# Mutating a minibinder against a dehydratase small subunit

The target is the small subunit of 3-isopropylmalate/(R)-2-methylmalate dehydratase from Alphaproteobacteria.

Target sequence: MIKGRAWVFGHDLNTDVMMPGDVLYGTEAVQTKALFRDLRPNWVDQVAAGDIVVAGRDFGLGSSRPAARSFVNVGVSLVIAESLNALFFRGCVSYGLVAMNCPGILDLCCEGDVLRADPASGRVENLLSGKTLKGHAVPANLLETMQAGGTLPLLEAQGLISPPKL

Starting minibinder sequence: QSEIEEIEDELLKKYADNPKKQEGVRQLFRVFFKHPDPEFQLDAAYSIGDRYELDDDIVEKVEEFIEERMQ

Backbone model:
Amino acid sequence: MIKGRAWVFGHDLNTDVMMPGDVLYGTEAVQTKALFRDLRPNWVDQVAAGDIVVAGRDFGLGSSRPAARSFVNVGVSLVIAESLNALFFRGCVSYGLVAMNCPGILDLCCEGDVLRADPASGRVENLLSGKTLKGHAVPANLLETMQAGGTLPLLEAQGLISPPKL
Amino acid sequence: QSEIEEIEDELLKKYADNPKKQEGVRQLFRVFFKHPDPEFQLDAAYSIGDRYELDDDIVEKVEEFIEERMQ
């Protein structure tokens, strides 16, 4: 179960909005500070650990896989979208961002509402209204990878690769 | 198979003075040779390439070998 304050975004947000081209090859810290820089200036200073991002259709369209990492770094606990772009979703698995599809989520939720979600079942509840919605359950193996912190942390835990040295 | 092992050797020579990138190459090919799931191999290749700052064309070349296995 994940519980958090909702930030509500619109439809068709691409990875250029999440990770502008001028930071694409920058450091992880530079990329994180640029998250939604043009769309919602200073949002990264307002978001708190445990907050939930709610979005519309085709969230994360584009090709930048590291964009999911920026959400993790600012403390986002969950992304709930009407639909997630497939490459972005794979990036969420890779970098340990729990993300789920939930058609109808924009009708359930206003910004500032507190949501409680279960990615394993797909159930989402708005704690302010009491309304519920059944989204798409995240497959158990992908959720395990996300919750381990992503692909590399999972492989490290399995002993297949070594953690990076300082 | 032997072709991709030659590519690993060439990359280790290319990065002879860069231990970070050499480690990335070793991990990339270790996952490719040892993990059974091509989808997981792809995710790992992209993630290793990012962590160890491997050149994009190298990651794309390994991606091509993985995708050929999926066919």

All structures and binding effects described here are computed predictions, and none has been checked by experiment.

## Binder helices 2 and 3

What happens when the starting binder takes E23Q in helix 2 and D50E in helix 3? The starting design has no reliable placement on the target, so neither old residue has contacts to assign. The mutant is predicted to bind better and becomes the running best, with both mutations carried forward.

Binder E50 forms a salt bridge with target R65 and a hydrogen bond to target Y95, while binder Q23 grazes the target loop from S162 to K165. Glutamate's extra methylene may bring the charge within reach of its partners, though the two mutations cannot be credited separately.

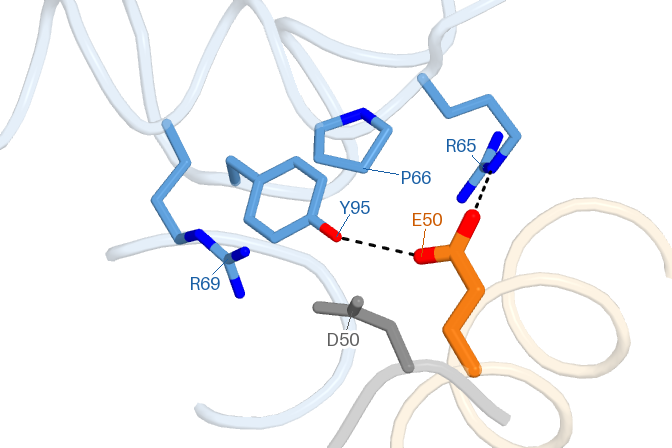
Binder D50E is shown with target R65, P66, R69 and Y95, with the old side chain in gray, the new one in orange and the target residues in blue. Each close-up shows one of several predicted models, with close polar atoms joined by dashes; the description keeps to bonds found in a majority of the models.

How does the binder fare with Q23W and F40N? Its Q23 lightly brushes target S162 to K165, and its F40, in helix 3, rests against target T151, L154 and L155. The calculation disfavors the pair. The mutant cannot be placed with confidence. Tryptophan may be too bulky beside the loop, or asparagine too short to reach the target helix.

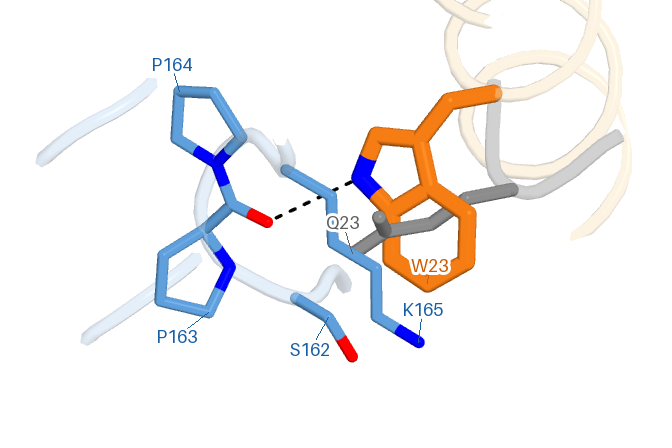
Binder Q23W is shown beside target S162, P163, P164 and K165.

What does R30G do in helix 2? Binder R30 lies against target L160. The result is a predicted loss, with no dependable model of the complex. Glycine removes the long side chain that meets the leucine and also tends to loosen helices, so either effect could contribute.

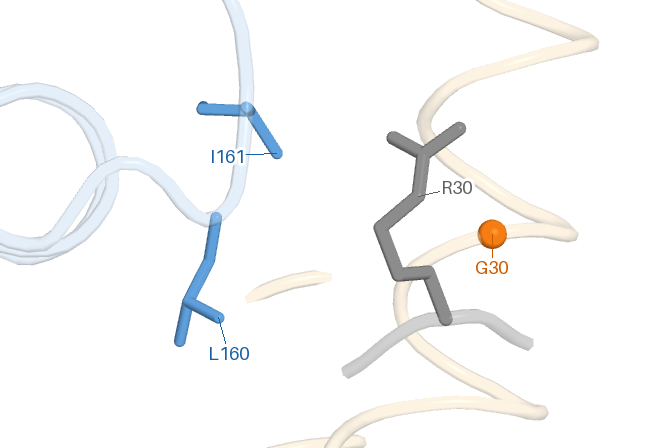
Binder R30G appears with target L160 and I161.

## Helix 3 and the target's helices

What follows from I48Y, which puts an aromatic ring on helix 3? Binder I48 makes only glancing contact with target L152. This mutant is predicted to bind much worse. Its position on the target is uncertain, and a plausible reading is that tyrosine crowds the space between the helices. A light contact need not mean there is room to spare.

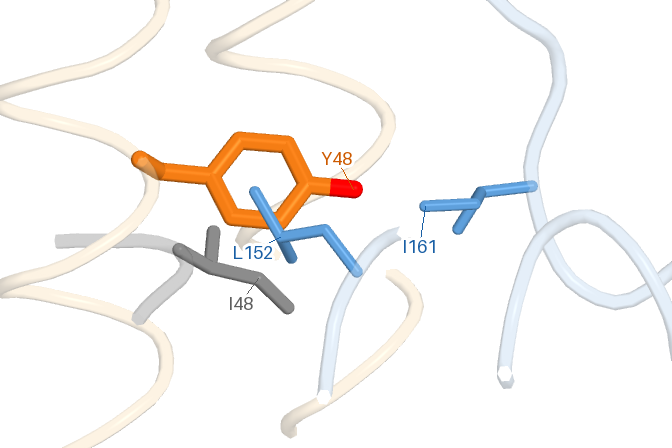
Binder I48Y is drawn with target L152 and I161.

How does E50A compare with the running best? Binder E50 holds the salt bridge to target R65 and the hydrogen bond to target Y95. The predicted loss is large, and no convincing bound arrangement emerges. Alanine's methyl group can make neither interaction, which suggests that these polar contacts help locate helix 3.

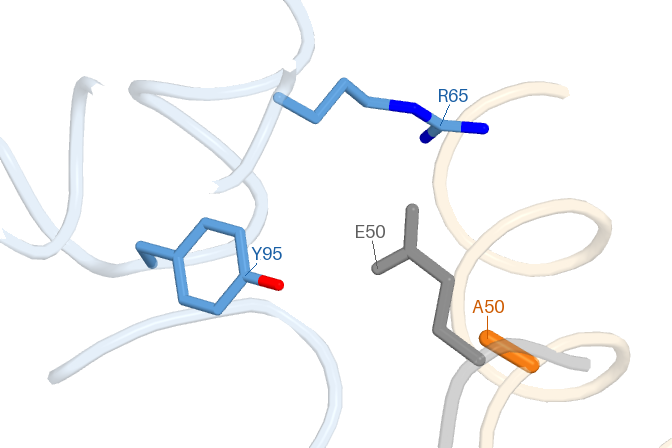
Binder E50A is shown with target R65 and Y95.

And what about E50T? It replaces the same glutamate, the partner of target R65 and Y95, with a small polar residue. The mutant is disfavored by the calculation. Its contacts cannot be assigned reliably. Threonine can form hydrogen bonds, but it is uncharged and probably too short to stand in for glutamate.

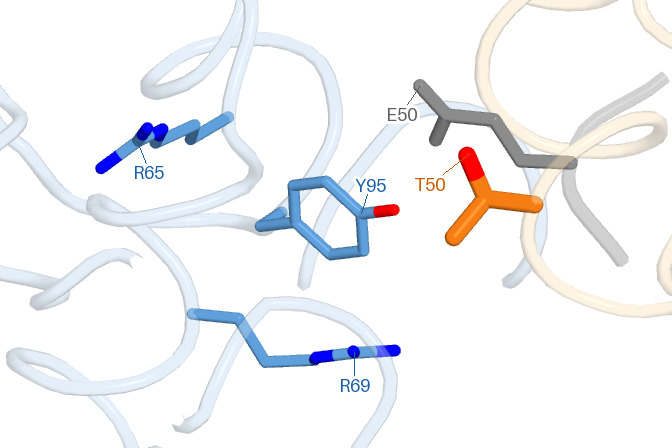
Binder E50T is shown with target R65, R69 and Y95.

What is the effect of R51H, one position along? Binder R51 leans on target L152 and P164 and forms a salt bridge with target E156. The calculation strongly disfavors the change and leaves the binder's placement unresolved. Histidine is shorter and mostly neutral, so it probably cannot match arginine's combination of a long stem for packing and a positive tip.

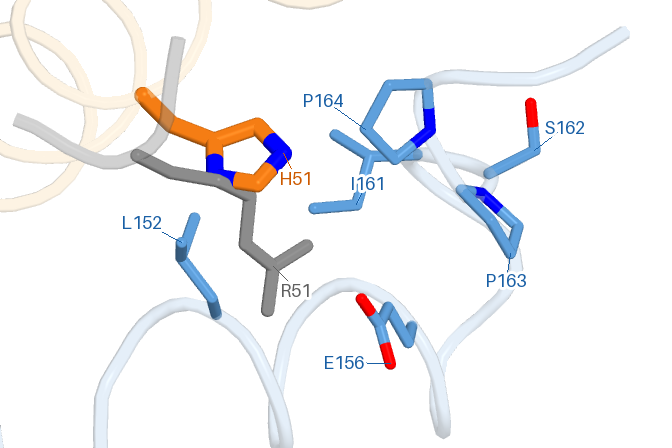
Binder R51H appears among target L152, E156, I161, S162, P163 and P164.

What comes of pairing L42F with Y52K in helix 3? Binder L42 has no consistent contact with the target, while binder Y52 sits against target P164. Together they bring a large predicted loss, without a trustworthy bound structure. Lysine may give up a useful fit between an aromatic ring and proline, or phenylalanine may disturb the binder's own packing.

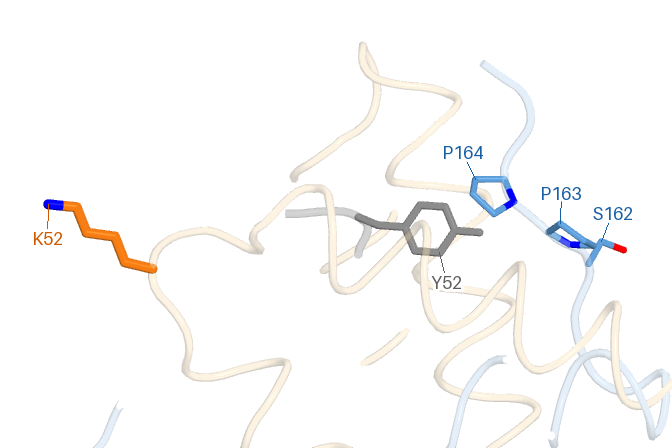
Binder Y52K is shown with target S162, P163 and P164, with the mutant overlaid on the earlier design's pose.

How does E50Q fare, with an amide in place of the acid? The binder's glutamate pairs with target R65 and hydrogen bonds to target Y95. The mutant is predicted to bind much worse, and it has no well-defined position on the target. Glutamine keeps the length and can still form hydrogen bonds, so the negative charge appears to matter here.

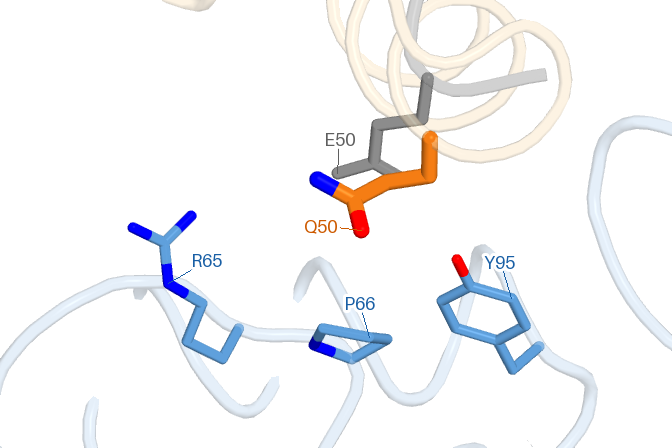
Binder E50Q is drawn with target R65, P66 and Y95.

## The target surface from T151 to S162

What happens when K34E and F40D add acids to helices 2 and 3? Binder K34 touches target L160, and binder F40 covers target T151, L154 and L155. The pair is strongly disfavored by the calculation. No reliable complex is available to inspect, but carboxylates may be costly to bury against these leucines. Either mutation, or both, could be responsible.

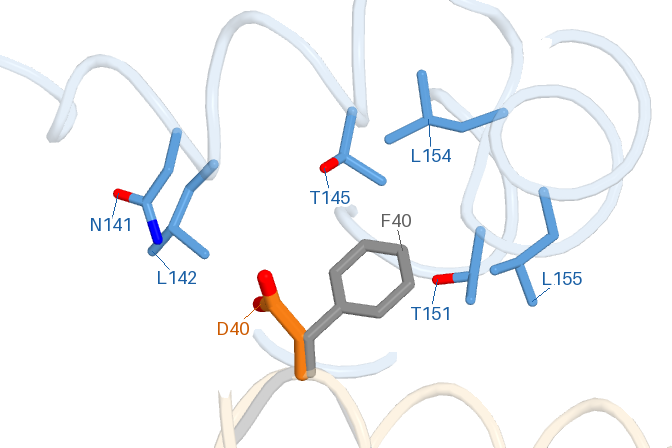
Binder F40D is shown with target N141, L142, T145, T151, L154 and L155, with the mutant overlaid on the earlier design's pose.

What does S47L change in helix 3? Binder S47 hydrogen bonds to target R65 and touches target L152. The mutation gives a predicted gain and joins E23Q and D50E in the running best.

Binder L47 nestles against target S94, Y95, T151 and L152, spanning two helical segments. The larger nonpolar side chain probably fills space that serine leaves open. Binder E50 loses its salt bridge to target R65, so that particular pairing seems dispensable once the leucine is present.

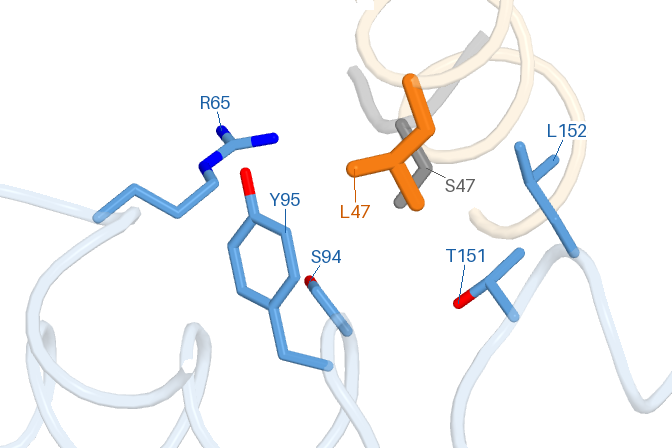
Binder S47L appears with target R65, S94, Y95, T151 and L152.

How do E6K and Q27N perform together? Binder E6, in helix 1, has no regular partner on the target. Binder Q27, in helix 2, lies against target I161 and hydrogen bonds to the backbone of target S162. The predicted loss is large, and the mutant cannot be positioned reliably. The shorter amide or the charge reversal within the binder could contribute, but this pair does not tell them apart.

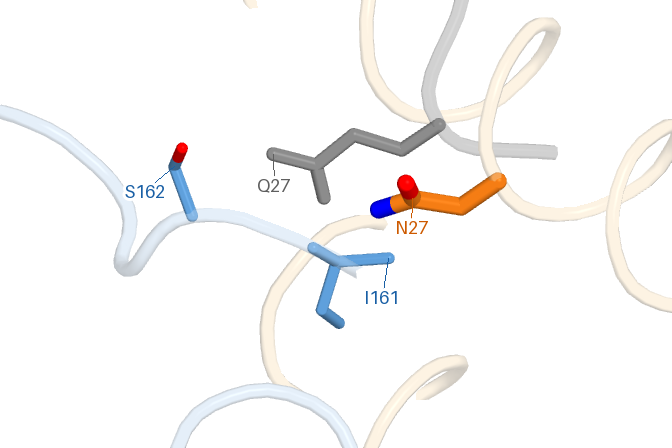
Binder Q27N is shown with target I161 and S162, with the mutant overlaid on the earlier design's pose.

What about F40R? In the running best, binder F40 rests on target L154. The calculation favors this mutant, which becomes the running best.

Binder R40 hydrogen bonds to target T151, and binder V31 gains contact with target L160. An aromatic ring is evidently not required here. Arginine's long, flexible chain may deliver a polar group where the shorter asparagine and aspartate cannot, although each of those comes with a second mutation that clouds the comparison.

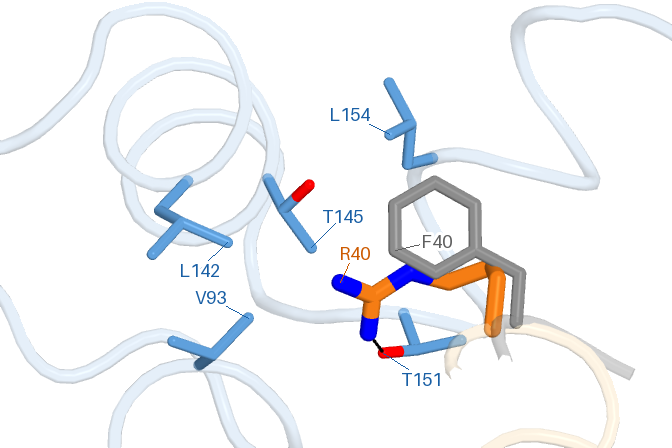
Binder F40R is drawn with target V93, L142, T145, T151 and L154.

## The target's C-terminal loop and the patch around L152

What results from combining Q27N, G49A and Q71N? Binder Q27 contacts target I161 and the backbone of target S162. Neither binder G49, in helix 3, nor binder Q71, at the chain's end, has a lasting target contact. The mutant is predicted to bind much worse.

Binder N27 keeps the glutamine's interactions, and the other new residues still do not engage the target. Binder R30 shifts from target L160 to target G159, I161 and S162, binder V31 leaves target L160, and binder D43 loses a hydrogen bond to target S94. Alanine at binder position 49 might alter how the helices sit together, but the contacts do not single out a cause.

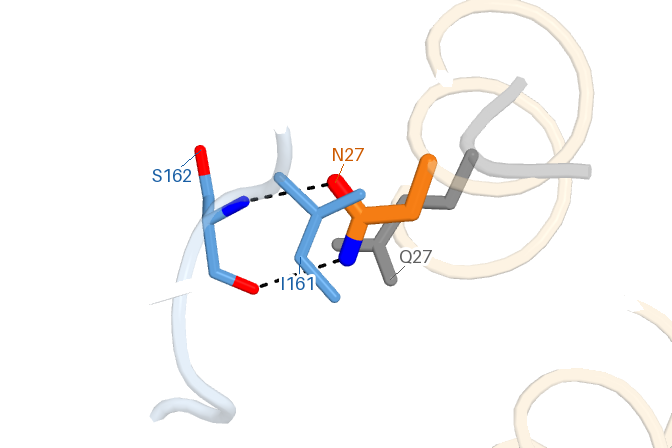
Binder Q27N is shown beside target I161 and S162.

And what if Q27N comes with K20L and D56P? Binder Q27 again starts against target I161 and S162, while binder K20, in helix 2, and D56, in helix 4, lack stable target contacts. This combination is predicted to bind better, and all three mutations enter the running best.

Binder N27 preserves the packing and the backbone hydrogen bond, binder L20 skims target P164 and K165, and binder P56 has no steady partner. Binder Q23 now lies against target P164 and hydrogen bonds to the backbone of target S162 and K165. Meanwhile, binder R30 and V31 come off target L160, and binder D43 loses its packing against target S94.

A closer fit along the loop may outweigh those losses, though no single mutation can take the credit. Since Q27N appears in both favored and disfavored mutants, its own effect remains unclear.

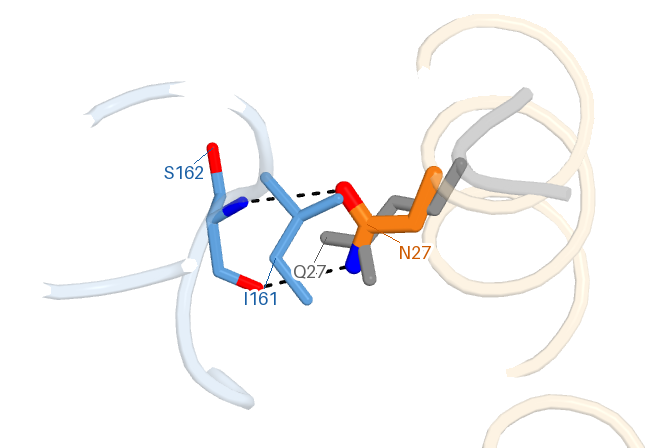
Binder Q27N is drawn with target I161 and S162.

What difference does L47I make, swapping leucine for its isomer? Binder L47 fits against target S94, Y95, T151 and L152. The change brings a large predicted loss. Binder I47 still meets target S94 and L152 but no longer reaches Y95 or T151. Isoleucine branches closer to the backbone, so this patch seems to select for shape as well as nonpolar character.

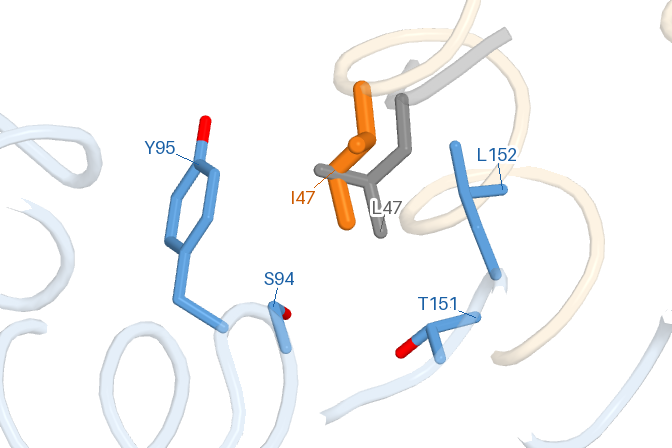
Binder L47I appears with target S94, Y95, T151 and L152.

How does Q23D fare alongside G49A? Binder Q23 hydrogen bonds to the backbone of target S162, P163 and K165 and rests on target P164, while binder G49 has no persistent target contact. The calculation strongly disfavors the mutant.

Binder D23 meets target K165 in a salt bridge, but the backbone hydrogen bonds disappear. Binder D43 trades its salt bridge with target R65 for one with target R90. Binder K34 and H35 leave target L160, with H35 moving to target L155, and binder R30 picks up target I161. Aspartate lacks glutamine's reach and hydrogen bond donor, which may explain the loss. However, G49A also occurs in another strongly disfavored mutant and could share the blame.

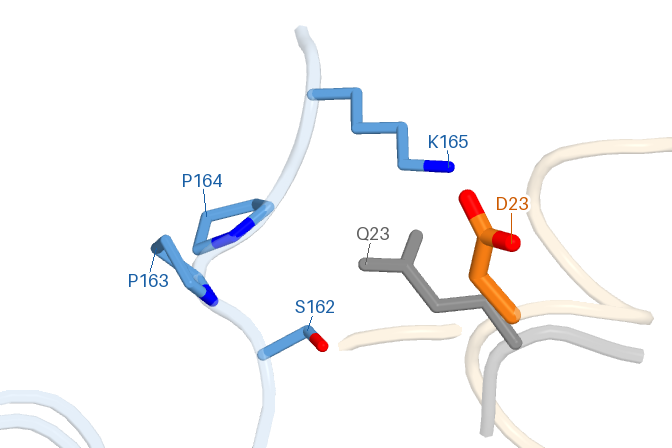
Binder Q23D is shown with target S162, P163, P164 and K165.

What do N27F and L47T do together? Binder N27 touches target I161 and hydrogen bonds to the backbone of target S162, while binder L47 spans target S94, Y95, T151 and L152. The mutant is predicted to bind much worse, and its bound arrangement is uncertain. Phenylalanine's side chain cannot supply the hydrogen bond, and the small, early-branching threonine probably underfills the leucine's site. Their separate effects are unknown.

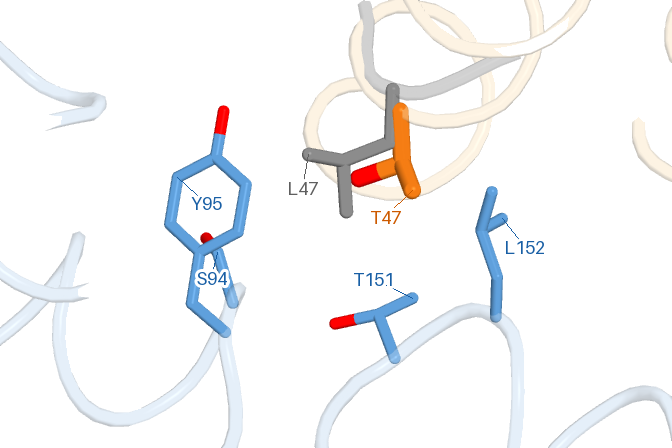
Binder L47T is shown with target S94, Y95, T151 and L152, with the mutant overlaid on the earlier design's pose.

## The whole interface

Which design comes out best overall? It carries K20L, E23Q, Q27N, F40R, S47L, D50E and D56P. It is predicted to bind much better than the starting design, and its interface is modeled with confidence.

Final minibinder sequence: QSEIEEIEDELLKKYADNPLKQQGVRNLFRVFFKHPDPERQLDAAYLIGERYELDPDIVEKVEEFIEERMQ

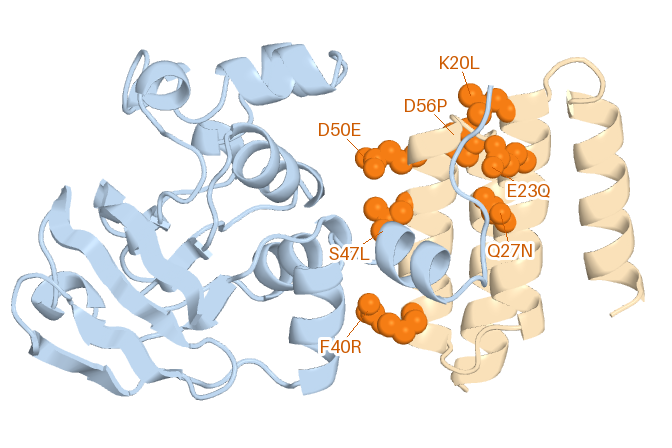
The whole final complex is shown with the target in pale blue, the binder in pale orange and the side chains that differ from the start as orange spheres.

What does this target want from a binder? On helix 3, the predictions favor a nonpolar center flanked by charges. Leucine at binder position 47 fits target S94, Y95, T151 and L152, with binder I48 beside it on L152. Binder position 50 favors glutamate, which in the final model pairs with target R69 and hydrogen bonds to target Y95. Binder R51 supplies packing and a positive charge for target E156. Binder D43 and Y46 both meet target R65, though neither is varied. Arginine is favored at binder position 40, even though it is not among the final model's main contacts.

On helix 2, the favored design uses amide side chains, binder Q23 and N27, to hydrogen bond to the backbone of the target's C-terminal loop, while binder K34 and H35 cover target L160.

In the binder, the predictions argue against removing the charge at 50, or placing isoleucine at 47, tyrosine at 48, histidine at 51 or glycine at 30. With less certainty, because these mutations come in combinations, they also argue against replacing the amides at 23 and 27, short polar residues at 40, alanine at 49, glutamate at 34 and lysine at 52.